Target, a DUF7678 domain-containing protein from Bacillota: MWEKGSLLIEGTVVKYWVKHYEEPSEEYGIEGGRISKMELRIGGEVTLSYERGWGKEPEDEISQLAYAILMKKYN

Starting antibody Fv, numbered sequentially along each chain: VH: QVQLVQSGAEVKKPGASVKVSCKAFGYTFTLYAMHWVRQAPGQGLEWVGWIIIGNGKTNYAQKFQGRVTMTRDTSISTAYMELSRLRSDDTAVYYCARNQARYMSFGIWGQGTMVTVSS VL: DIQMTQSPSSVSASVGDRVTIACRASESVWDDLNWYQQRPGKAPQLLIYAASNLQSGVPSRFSGSGSGTDFTLTINSLQPEDFATYYCQQDFSAPFTFGGGTKLEIK

This is the structural model for those sequences.
Amino acid sequence: MWEKGSLLIEGTVVKYWVKHYEEPSEEYGIEGGRISKMELRIGGEVTLSYERGWGKEPEDEISQLAYAILMKKYN
Amino acid sequence: QVQLVQSGAEVKKPGASVKVSCKAFGYTFTLYAMHWVRQAPGQGLEWVGWIIIGNGKTNYAQKFQGRVTMTRDTSISTAYMELSRLRSDDTAVYYCARNQARYMSFGIWGQGTMVTVSS
Amino acid sequence: DIQMTQSPSSVSASVGDRVTIACRASESVWDDLNWYQQRPGKAPQLLIYAASNLQSGVPSRFSGSGSGTDFTLTINSLQPEDFATYYCQQDFSAPFTFGGGTKLEIK
């Protein structure tokens, strides 16, 4: 199941795309959770990508906060 | 009232630089990005780039990379776009535009600044 | 860069007509698609954001639809003030490219 949306964090629009399942997976879930894919974008630039493994980990504070929020909500 | 007010029209010779200003009113300047868009006479809209006002980060369309510089002065709520090594095909109206609170769509536009480059 | 293709480039229509303008992205932009109206001599104005959301103050005769690569702007009862040029724009990936525009002429 795909969820697309945006978060407003300290005045910054963070767009997100999350693919998640009903059941967690140690094989492909983030930290063994329910999220198999996640992408974040700020200003049209990718700041986080996970696709059954890390492509780009969040390096900025805004993306790290967005990640934490989405992990709590979907994972 | 939220608005963006731009500096006046400019006439420049090829090889010169131009710096257009965009003063923001009625909102917290540092909480948004500012985008710049240009339109050559009789032509469509072309995105030039953005600046995140809060931290000064920029992103420029590749065709302007190396010739455009976007800055801001938060003490006077003003964004700037400077275009150097001007040529005749840089003749255009230059707009500043602000994104919406939760969207990257351009909900607020400046009135435009005509920049004419002629020999 | 994501290419945005608008069609038609111009259209002539009468007051009261239904007009449809198409916009196609070279790759999926999900619902990150905006529509702007530009009247002669004026700055553009936002009509539709996120493919289908009507901007505050825009008449309900305007609507947007589509997702992925194919998008449509519809004006359901054309009025004289709708004489303008219409642009689509994606805001999925920088650079935030615009379509070439569709000039709407009132017969």
């Amino acid at each position: 199941m795909w969820e697309k949306g945006s978060l407003l964090i300290e005045g910054t629009v963070v767009k997100y795309w999350v693919k998640h399942y009903e059941e967690p997976s140690e094989e492909y879930g983030i930290e063994g959770g329910r999220i198999s894919k996640m992408e974040l974008r700020i200003g049209g630039e990718v700041t986080l990508s996970y696709e059954r493994g890390w492509g780009k980990e969040p390096e900025d504070e805004i993306s790290q906060l967005a990640y934490a929020i989405l992990m709590k909500k979907y994972n | 009232q939220v608005q963006l007010v731009q500096s006046g029209a400019e006439v420049k010779k090829p090889g010169a630089s131009v710096k257009v200003s965009c003063k923001a009113f009625g909102y917290t300047f540092t909480l948004y990005a500012m985008h710049w868009v240009r339109q050559a006479p009789g032509q469509g809209l072309e995105w030039v780039g953005w600046i995140i006002i809060g931290n000064g980060k920029t992103n420029y369309a590749q065709k302007f990379q190396g010739r455009v510089t976007m800055t801001r002065d938060t003490s006077i709520s003003t964004a700037y776009m400077e275009l150097s090594r001007l040529r005749s095909d840089d003749t255009a109206v230059y707009y500043c535009a602000r994104n919406q609170a939760r969207y990257m769509s351009f909900g607020i536009w400046g009135q435009g600044t005509m920049v004419t480059v002629s020999s | 860069d994501i290419q945005m293709t608008q069609s038609p480039s111009s259209v002539s229509a009468s007051v009261g007509d239904r007009v449809t303008i198409a916009c196609r992205a070279s790759e999926s932009v999900w619902d990150d698609l905006n529509w702007y109206q530009q009247r002669p001599g004026k700055a553009p104005q936002l009509l539709i954001y996120a493919a289908s959301n009507l901007q505050s103050g825009v008449p309900s005769r305007f609507s947007g639809s589509g997702s992925g690569t194919d998008f449509t702007l519809t004006i359901n009862s054309l009025q004289p003030e709708d004489f303008a040029t219409y642009y689509c724009q994606q805001d999925f990936s920088a650079p935030f490219t615009f379509g070439g525009g569709t000039k709407l002429e009132i017969k």

All structures and binding effects below are computed, not measured.

## Design 1: light Phe92→Gln + Phe96→His

The light Phe92→Gln + Phe96→His substitutions are predicted to reduce affinity sharply. In the starting CDR-L3, Phe92 lies against target Trp17 and Arg41, with a backbone hydrogen bond to the latter, while Phe96 covers target Gly43 and Gly44. The variant cannot be placed reliably on the target. Polar side chains may be poor replacements for these rings, but their effects cannot be separated. The start remains the working design.

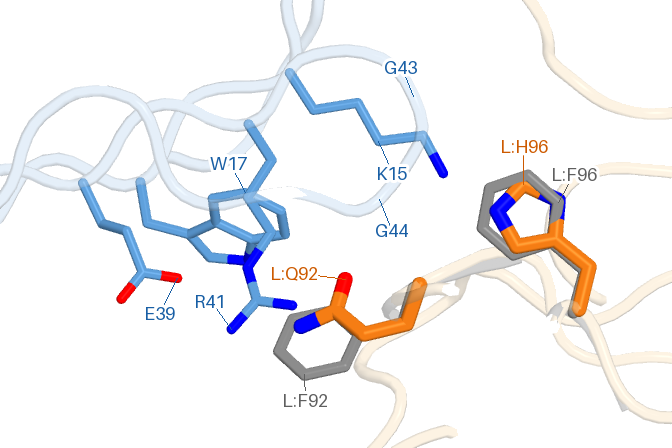
Light Phe92→Gln + Phe96→His overlaid on the earlier pose, with old side chains gray, new ones orange, and target Lys15, Trp17, Arg41, Gly43 and Gly44 blue. Throughout, dashed lines are the polar contacts of just the one model drawn; some don't hold up in repeat predictions, and the text doesn't count them.

## Design 2: light Ala94→Gly

Against the working design, light Ala94→Gly is predicted to give a poorer binder. This CDR-L3 position keeps its main-chain hydrogen bond with target Gly44 but no longer packs against it. Heavy Trp50 loses its hydrogen bond to target Gly43 and meets target Ile42, and light Trp30 leaves target Trp2. The methyl group probably fills space and steadies the loop, so alanine stays.

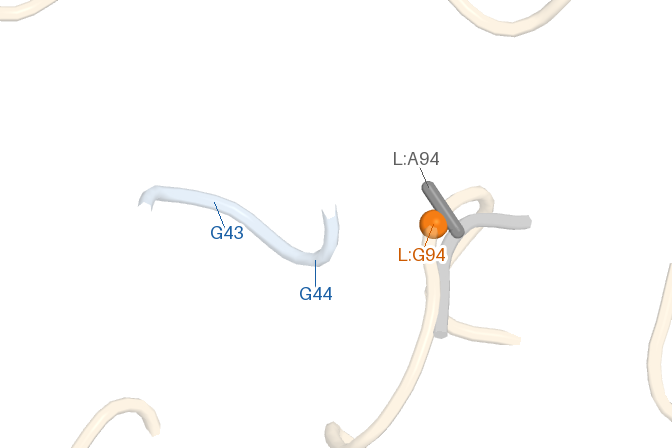
Light Ala94→Gly beside target Gly43 and Gly44.

## Design 3: heavy Arg102→Tyr

When heavy Arg102→Tyr goes into the binder, predicted affinity rises. At this CDR-H3 position, both residues contact target Leu8 and hydrogen-bond through their backbone to target Ser6. Light Trp30 loses contact with target Trp2, so the contacts offer no clear explanation. An aromatic ring may suit the nonpolar leucine better than a charged side chain does. Tyrosine enters the working design.

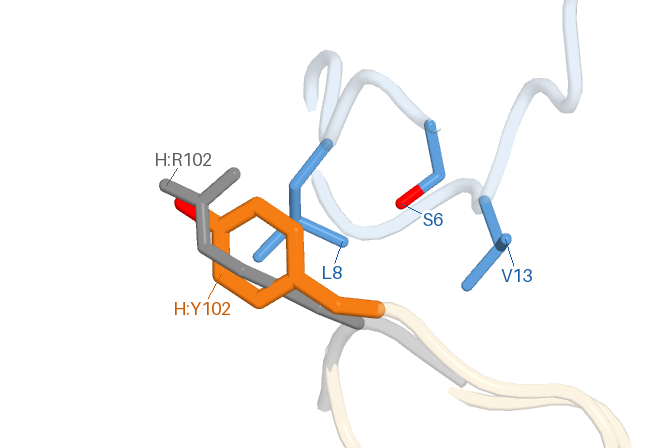
Heavy Arg102→Tyr with target Ser6, Leu8 and Val13.

## Design 4: heavy Gly54→Phe

Predicted affinity with heavy Gly54→Phe is essentially unaltered. The CDR-H2 glycine has no lasting contact, whereas phenylalanine reaches target Glu10. Losses elsewhere may offset this: heavy Leu31 leaves target Gly11, and target Glu45 loses its contact with heavy Trp50 and its salt bridge with heavy Lys57. The working design is unchanged.

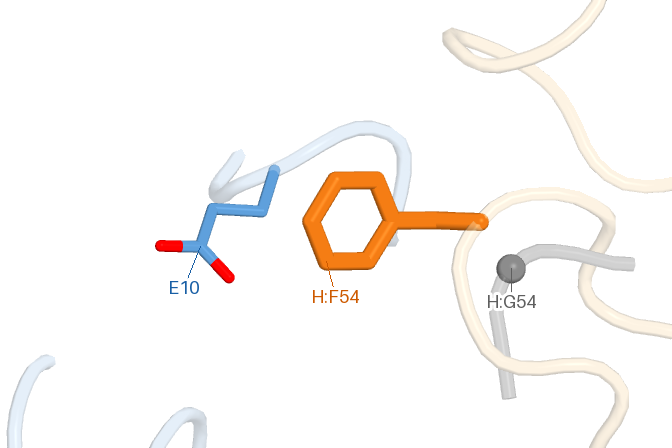
Heavy Gly54→Phe beside target Glu10.

## Design 5: heavy Asn59→Gln

The heavy Asn59→Gln substitution greatly reduces modelled affinity. The asparagine, in CDR-H2, rests against target Glu45 and hydrogen-bonds to it. Glutamine carries the same amide one carbon farther out and may misplace that bond, but without a dependable pose the cause is uncertain. Asparagine stays.

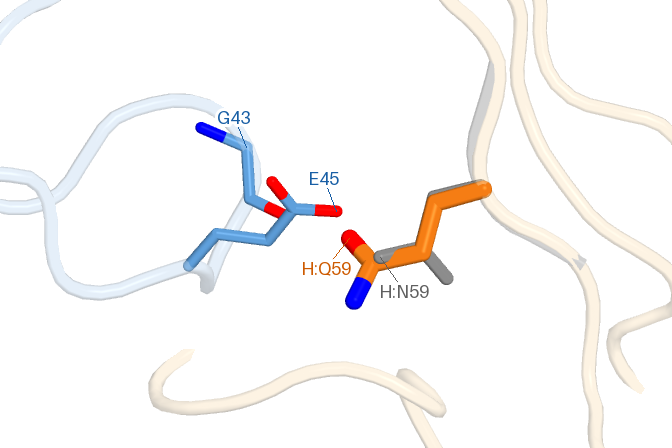
Heavy Asn59→Gln overlaid on the earlier pose, with target Gly43 and Glu45.

## Design 6: heavy Met104→Leu + light Phe92→His

Against the working design, heavy Met104→Leu + light Phe92→His is predicted to give a much poorer binder. The CDR-H3 methionine contacts target Val13, and the phenylalanine contacts target Trp17 and Arg41. No trustworthy pose emerges for the variant. Leucine's branching, histidine's smaller and more polar ring, or both could be responsible. Neither is kept.

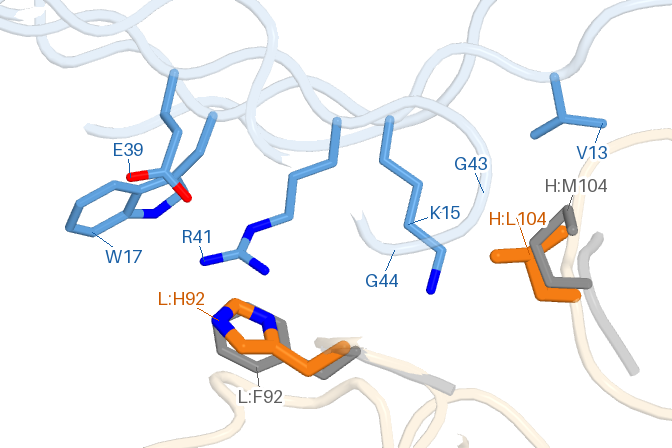
Heavy Met104→Leu + light Phe92→His with target Val13, Lys15, Trp17 and Arg41.

## Design 7: heavy Lys57→His + light Phe92→Arg

When heavy Lys57→His + light Phe92→Arg goes in, computed affinity falls steeply. In CDR-H2, histidine gives up the lysine's salt bridge to target Glu45. Light Arg92 retains the phenylalanine's contacts and pairs with target Glu39, but it brings positive charge close to target Arg41. Light Asp32 also stops packing against target Lys15. The lost bridge or the repulsion may outweigh the gains, which include a hydrogen bond from light Ser93 to target Arg41. Both substitutions are dropped.

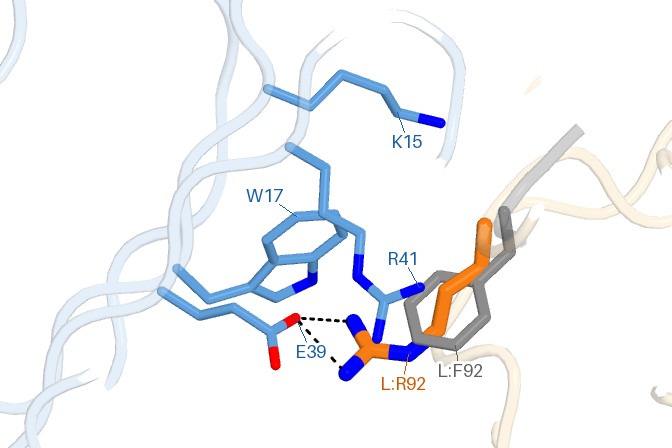
Light Phe92→Arg with target Lys15, Trp17, Glu39 and Arg41.

## Design 8: heavy Leu31→Pro

Predicted affinity with heavy Leu31→Pro is about the same. Both residues meet target Gly11 from CDR-H1, which suggests that this contact does not need leucine's particular shape. Proline is not adopted.

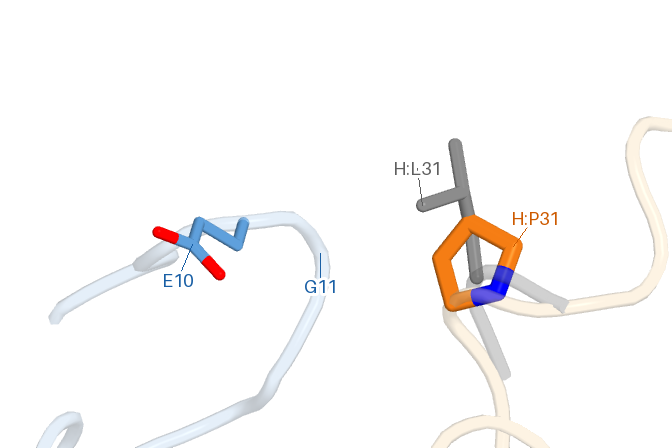
Heavy Leu31→Pro beside target Glu10 and Gly11.

## Design 9: heavy Ile52→Tyr

The heavy Ile52→Tyr substitution strongly reduces predicted affinity. The CDR-H2 isoleucine only grazes target Ile42. Tyrosine contacts target Leu8, Glu10 and Gly11, but the antibody now sits in a different pose. The ring probably does not fit the original arrangement, so its new contacts come at a cost. Isoleucine stays.

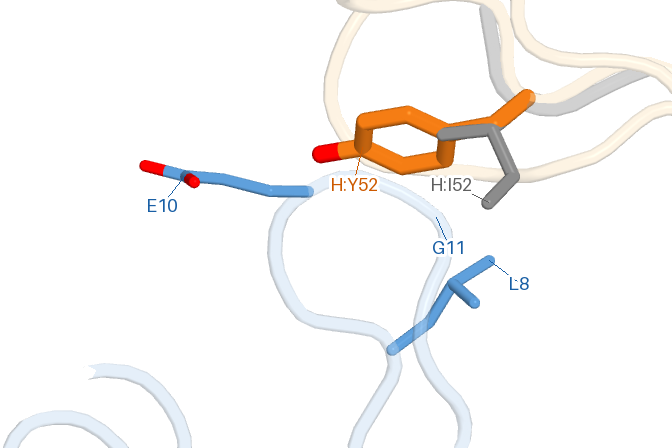
Heavy Ile52→Tyr, with the old binder overlaid on the new pose, near target Leu8, Glu10 and Gly11.

## Design 10: light Phe96→Trp

Against the working design, light Phe96→Trp is predicted to bind far more weakly. Tryptophan still covers target Gly43 and Gly44, while light Trp30 gains contact with target Trp2 and light Ser93 hydrogen-bonds to target Arg41. However, heavy Trp50 and Lys57 both lose hold of target Glu45. The larger ring may disturb the neighbouring heavy-chain contacts, and phenylalanine is retained.

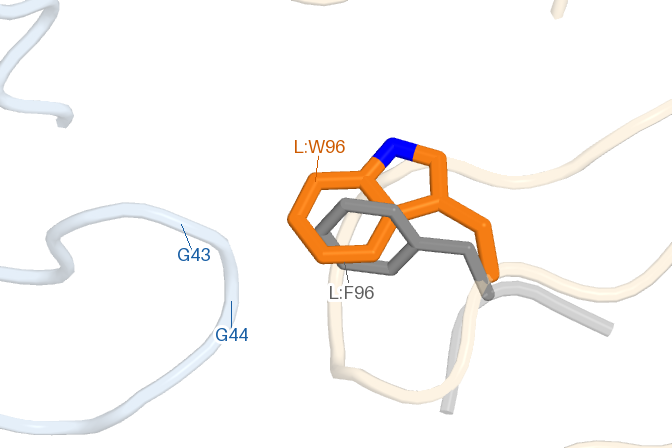
Light Phe96→Trp with target Gly43 and Gly44.

## Design 11: heavy Asn99→Trp

When heavy Asn99→Trp goes into CDR-H3, modelled affinity drops sharply. Asparagine just brushes target Val13, whereas tryptophan presses against it. Heavy Met104 gains contact with target Gly43, and heavy Trp50 loses target Glu45. These changes hardly account for so large a drop, though crowding is plausible. Asparagine stays.

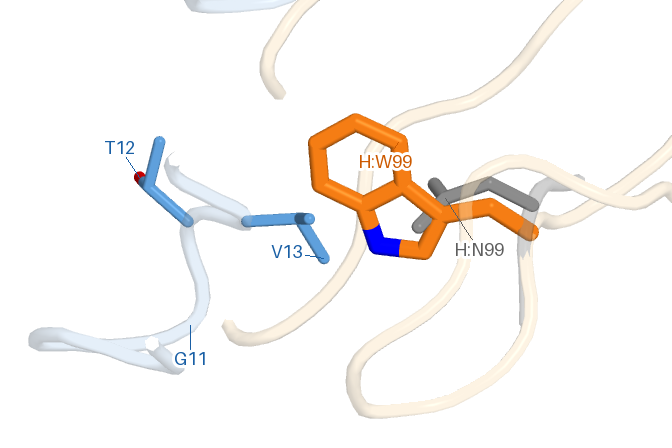
Heavy Asn99→Trp with target Gly11, Thr12 and Val13.

## Design 12: heavy Leu31→Ser + Gly54→Phe

Predicted affinity with heavy Leu31→Ser + Gly54→Phe is improved. Where leucine rests on target Gly11, serine only skims target Leu8 and Gly11. Phenylalanine again reaches target Glu10, now without the losses at target Glu45. Since phenylalanine alone is neutral in design 4, serine appears to matter, either by itself or by helping to accommodate the ring. Both enter the working design.

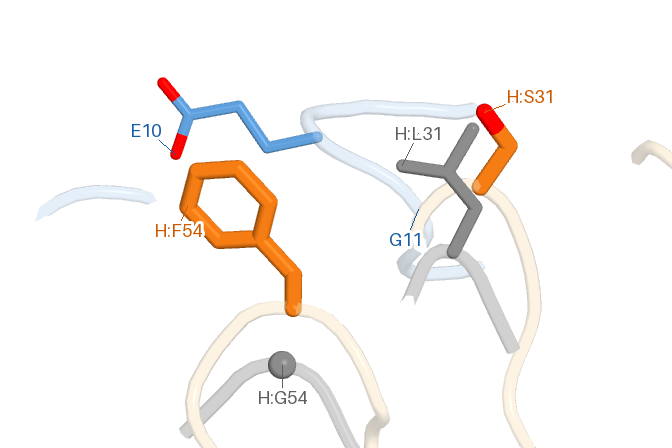
Heavy Leu31→Ser + Gly54→Phe beside target Glu10 and Gly11.

## Design 13: heavy Tyr32→Leu

The heavy Tyr32→Leu substitution enhances predicted affinity. The CDR-H1 tyrosine makes marginal contact with target Gly11, while leucine settles against target Leu8. This nonpolar pairing probably outweighs the lost contact between light Trp30 and target Lys4. Leucine is carried forward.

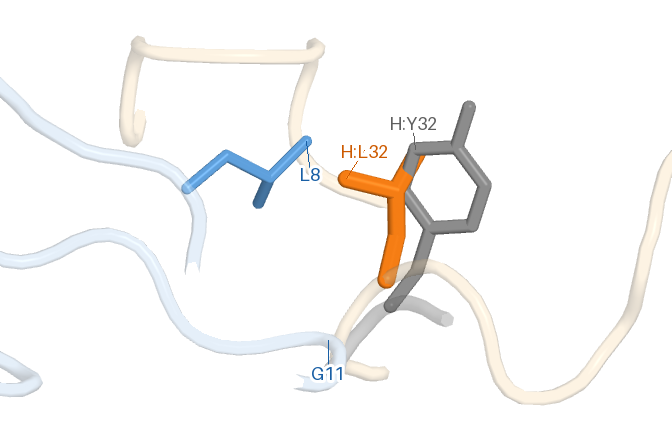
Heavy Tyr32→Leu with target Leu8 and Gly11.

## Design 14: heavy Met104→Asp

Against the working design, heavy Met104→Asp is predicted to give a better binder. Methionine lies against target Val13 and Lys15. Aspartate gives up the valine but stays against the lysine and forms a salt bridge with it. Heavy Asn59 also gains packing against target Glu45. Complementing the lysine's charge seems to be worth more here than nonpolar contact. Aspartate joins the working design.

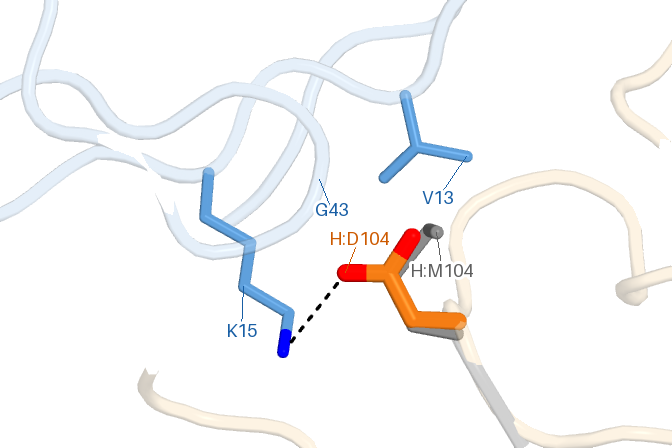
Heavy Met104→Asp with target Val13, Lys15 and Gly43.

## Design 15: heavy Asp104→Glu

When heavy Asp104→Glu goes in, computed affinity holds. The longer acid still contacts target Lys15 but exchanges the salt bridge for a hydrogen bond to the backbone of target Gly43. The trade appears roughly even, perhaps because negative charge remains near the lysine. Aspartate stays.

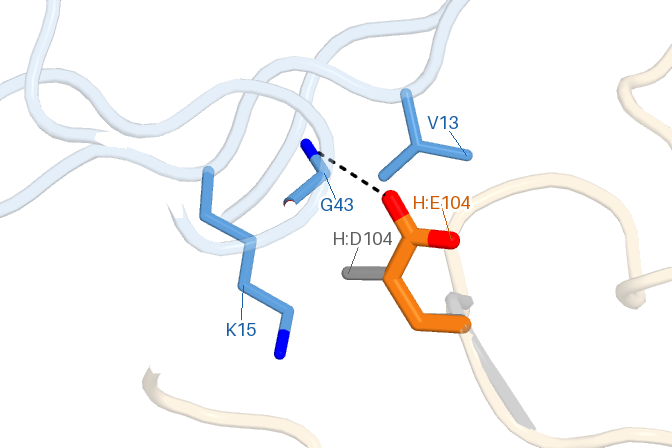
Heavy Asp104→Glu with target Val13, Lys15 and Gly43.

## Design 16: heavy Asn59→Arg

Predicted affinity with heavy Asn59→Arg is effectively unaltered. Arginine remains against target Glu45 and replaces the hydrogen bond with a salt bridge. Length alone therefore cannot explain the glutamine result in design 5, and arginine's charge may compensate for its size. The working design keeps asparagine.

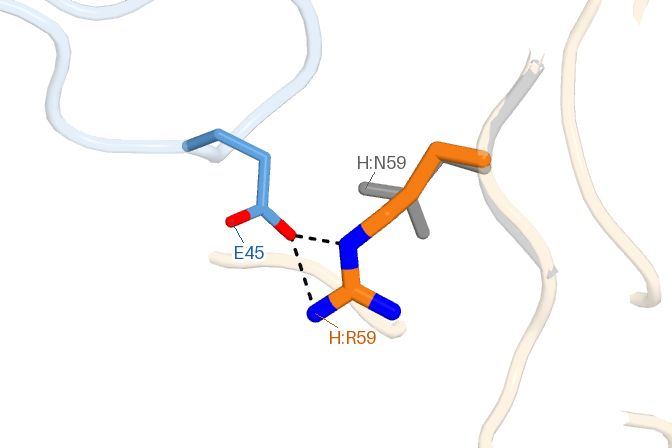
Heavy Asn59→Arg beside target Glu45.

## Design 17: light Asp91→Tyr

The light Asp91→Tyr substitution severely reduces predicted affinity. The CDR-L3 backbone still hydrogen-bonds to target Lys15, but the side chain's salt bridge disappears. Heavy Asp104 also loses its bridge and packing with that lysine, and heavy Asn59 no longer packs against target Glu45. The bulky, neutral ring probably breaks up the acidic cluster around the lysine. Aspartate is retained.

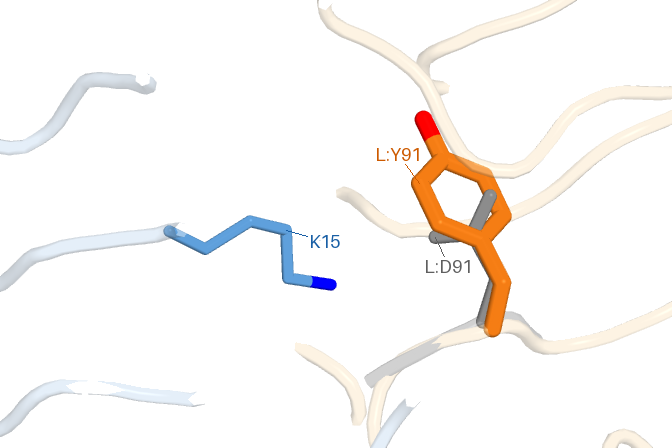
Light Asp91→Tyr beside target Lys15.

## Final design

Design 14 is the best overall and is predicted to bind far better than the start. It carries heavy Leu31→Ser + Tyr32→Leu + Gly54→Phe + Arg102→Tyr + Met104→Asp, with the light chain unchanged.

Final sequence: VH: QVQLVQSGAEVKKPGASVKVSCKAFGYTFTSLAMHWVRQAPGQGLEWVGWIIIFNGKTNYAQKFQGRVTMTRDTSISTAYMELSRLRSDDTAVYYCARNQAYYDSFGIWGQGTMVTVSS VL: DIQMTQSPSSVSASVGDRVTIACRASESVWDDLNWYQQRPGKAPQLLIYAASNLQSGVPSRFSGSGSGTDFTLTINSLQPEDFATYYCQQDFSAPFTFGGGTKLEIK

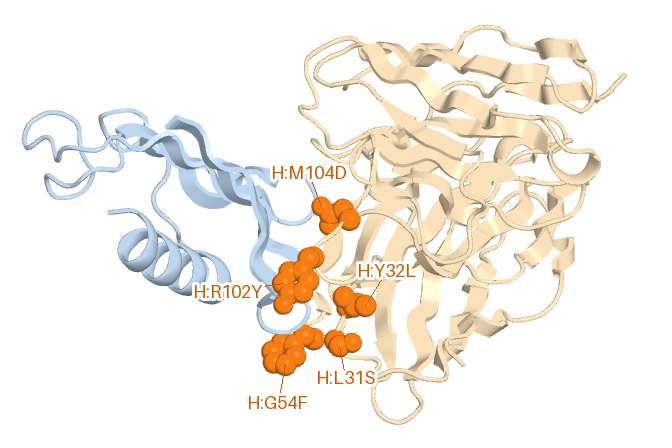
The whole final complex, with the target pale blue, the binder pale orange, and side chains that differ from the start as orange spheres.

## What this target wants

The predictions favor acidic side chains around the target's lysines. Light Asp32, light Asp91 and heavy Asp104 surround target Lys15, with glutamate serving about equally at heavy 104. Light Asp31 and Asp32 pair with target Lys4.

Near target Leu8, they favor leucine at heavy 32 and tyrosine at heavy 102. Nearby, serine at heavy 31 is favored together with phenylalanine at heavy 54. Aromatic light Trp30 and Phe92 cover target Trp17. Every design that replaces light Phe92 fares much worse, although each also carries another substitution.

Target Gly43 and Gly44 appear to need a close fit, supplied by heavy Trp50, light Ala94 and light Phe96. Target Glu45 accepts asparagine or arginine at heavy 59.

The predictions argue against glutamine at heavy 59, glycine at light 94, tyrosine at heavy 52 or light 91, and tryptophan at heavy 99 or light 96. Added bulk is disfavored where it shifts the pose or displaces existing salt bridges, even when it brings new contacts.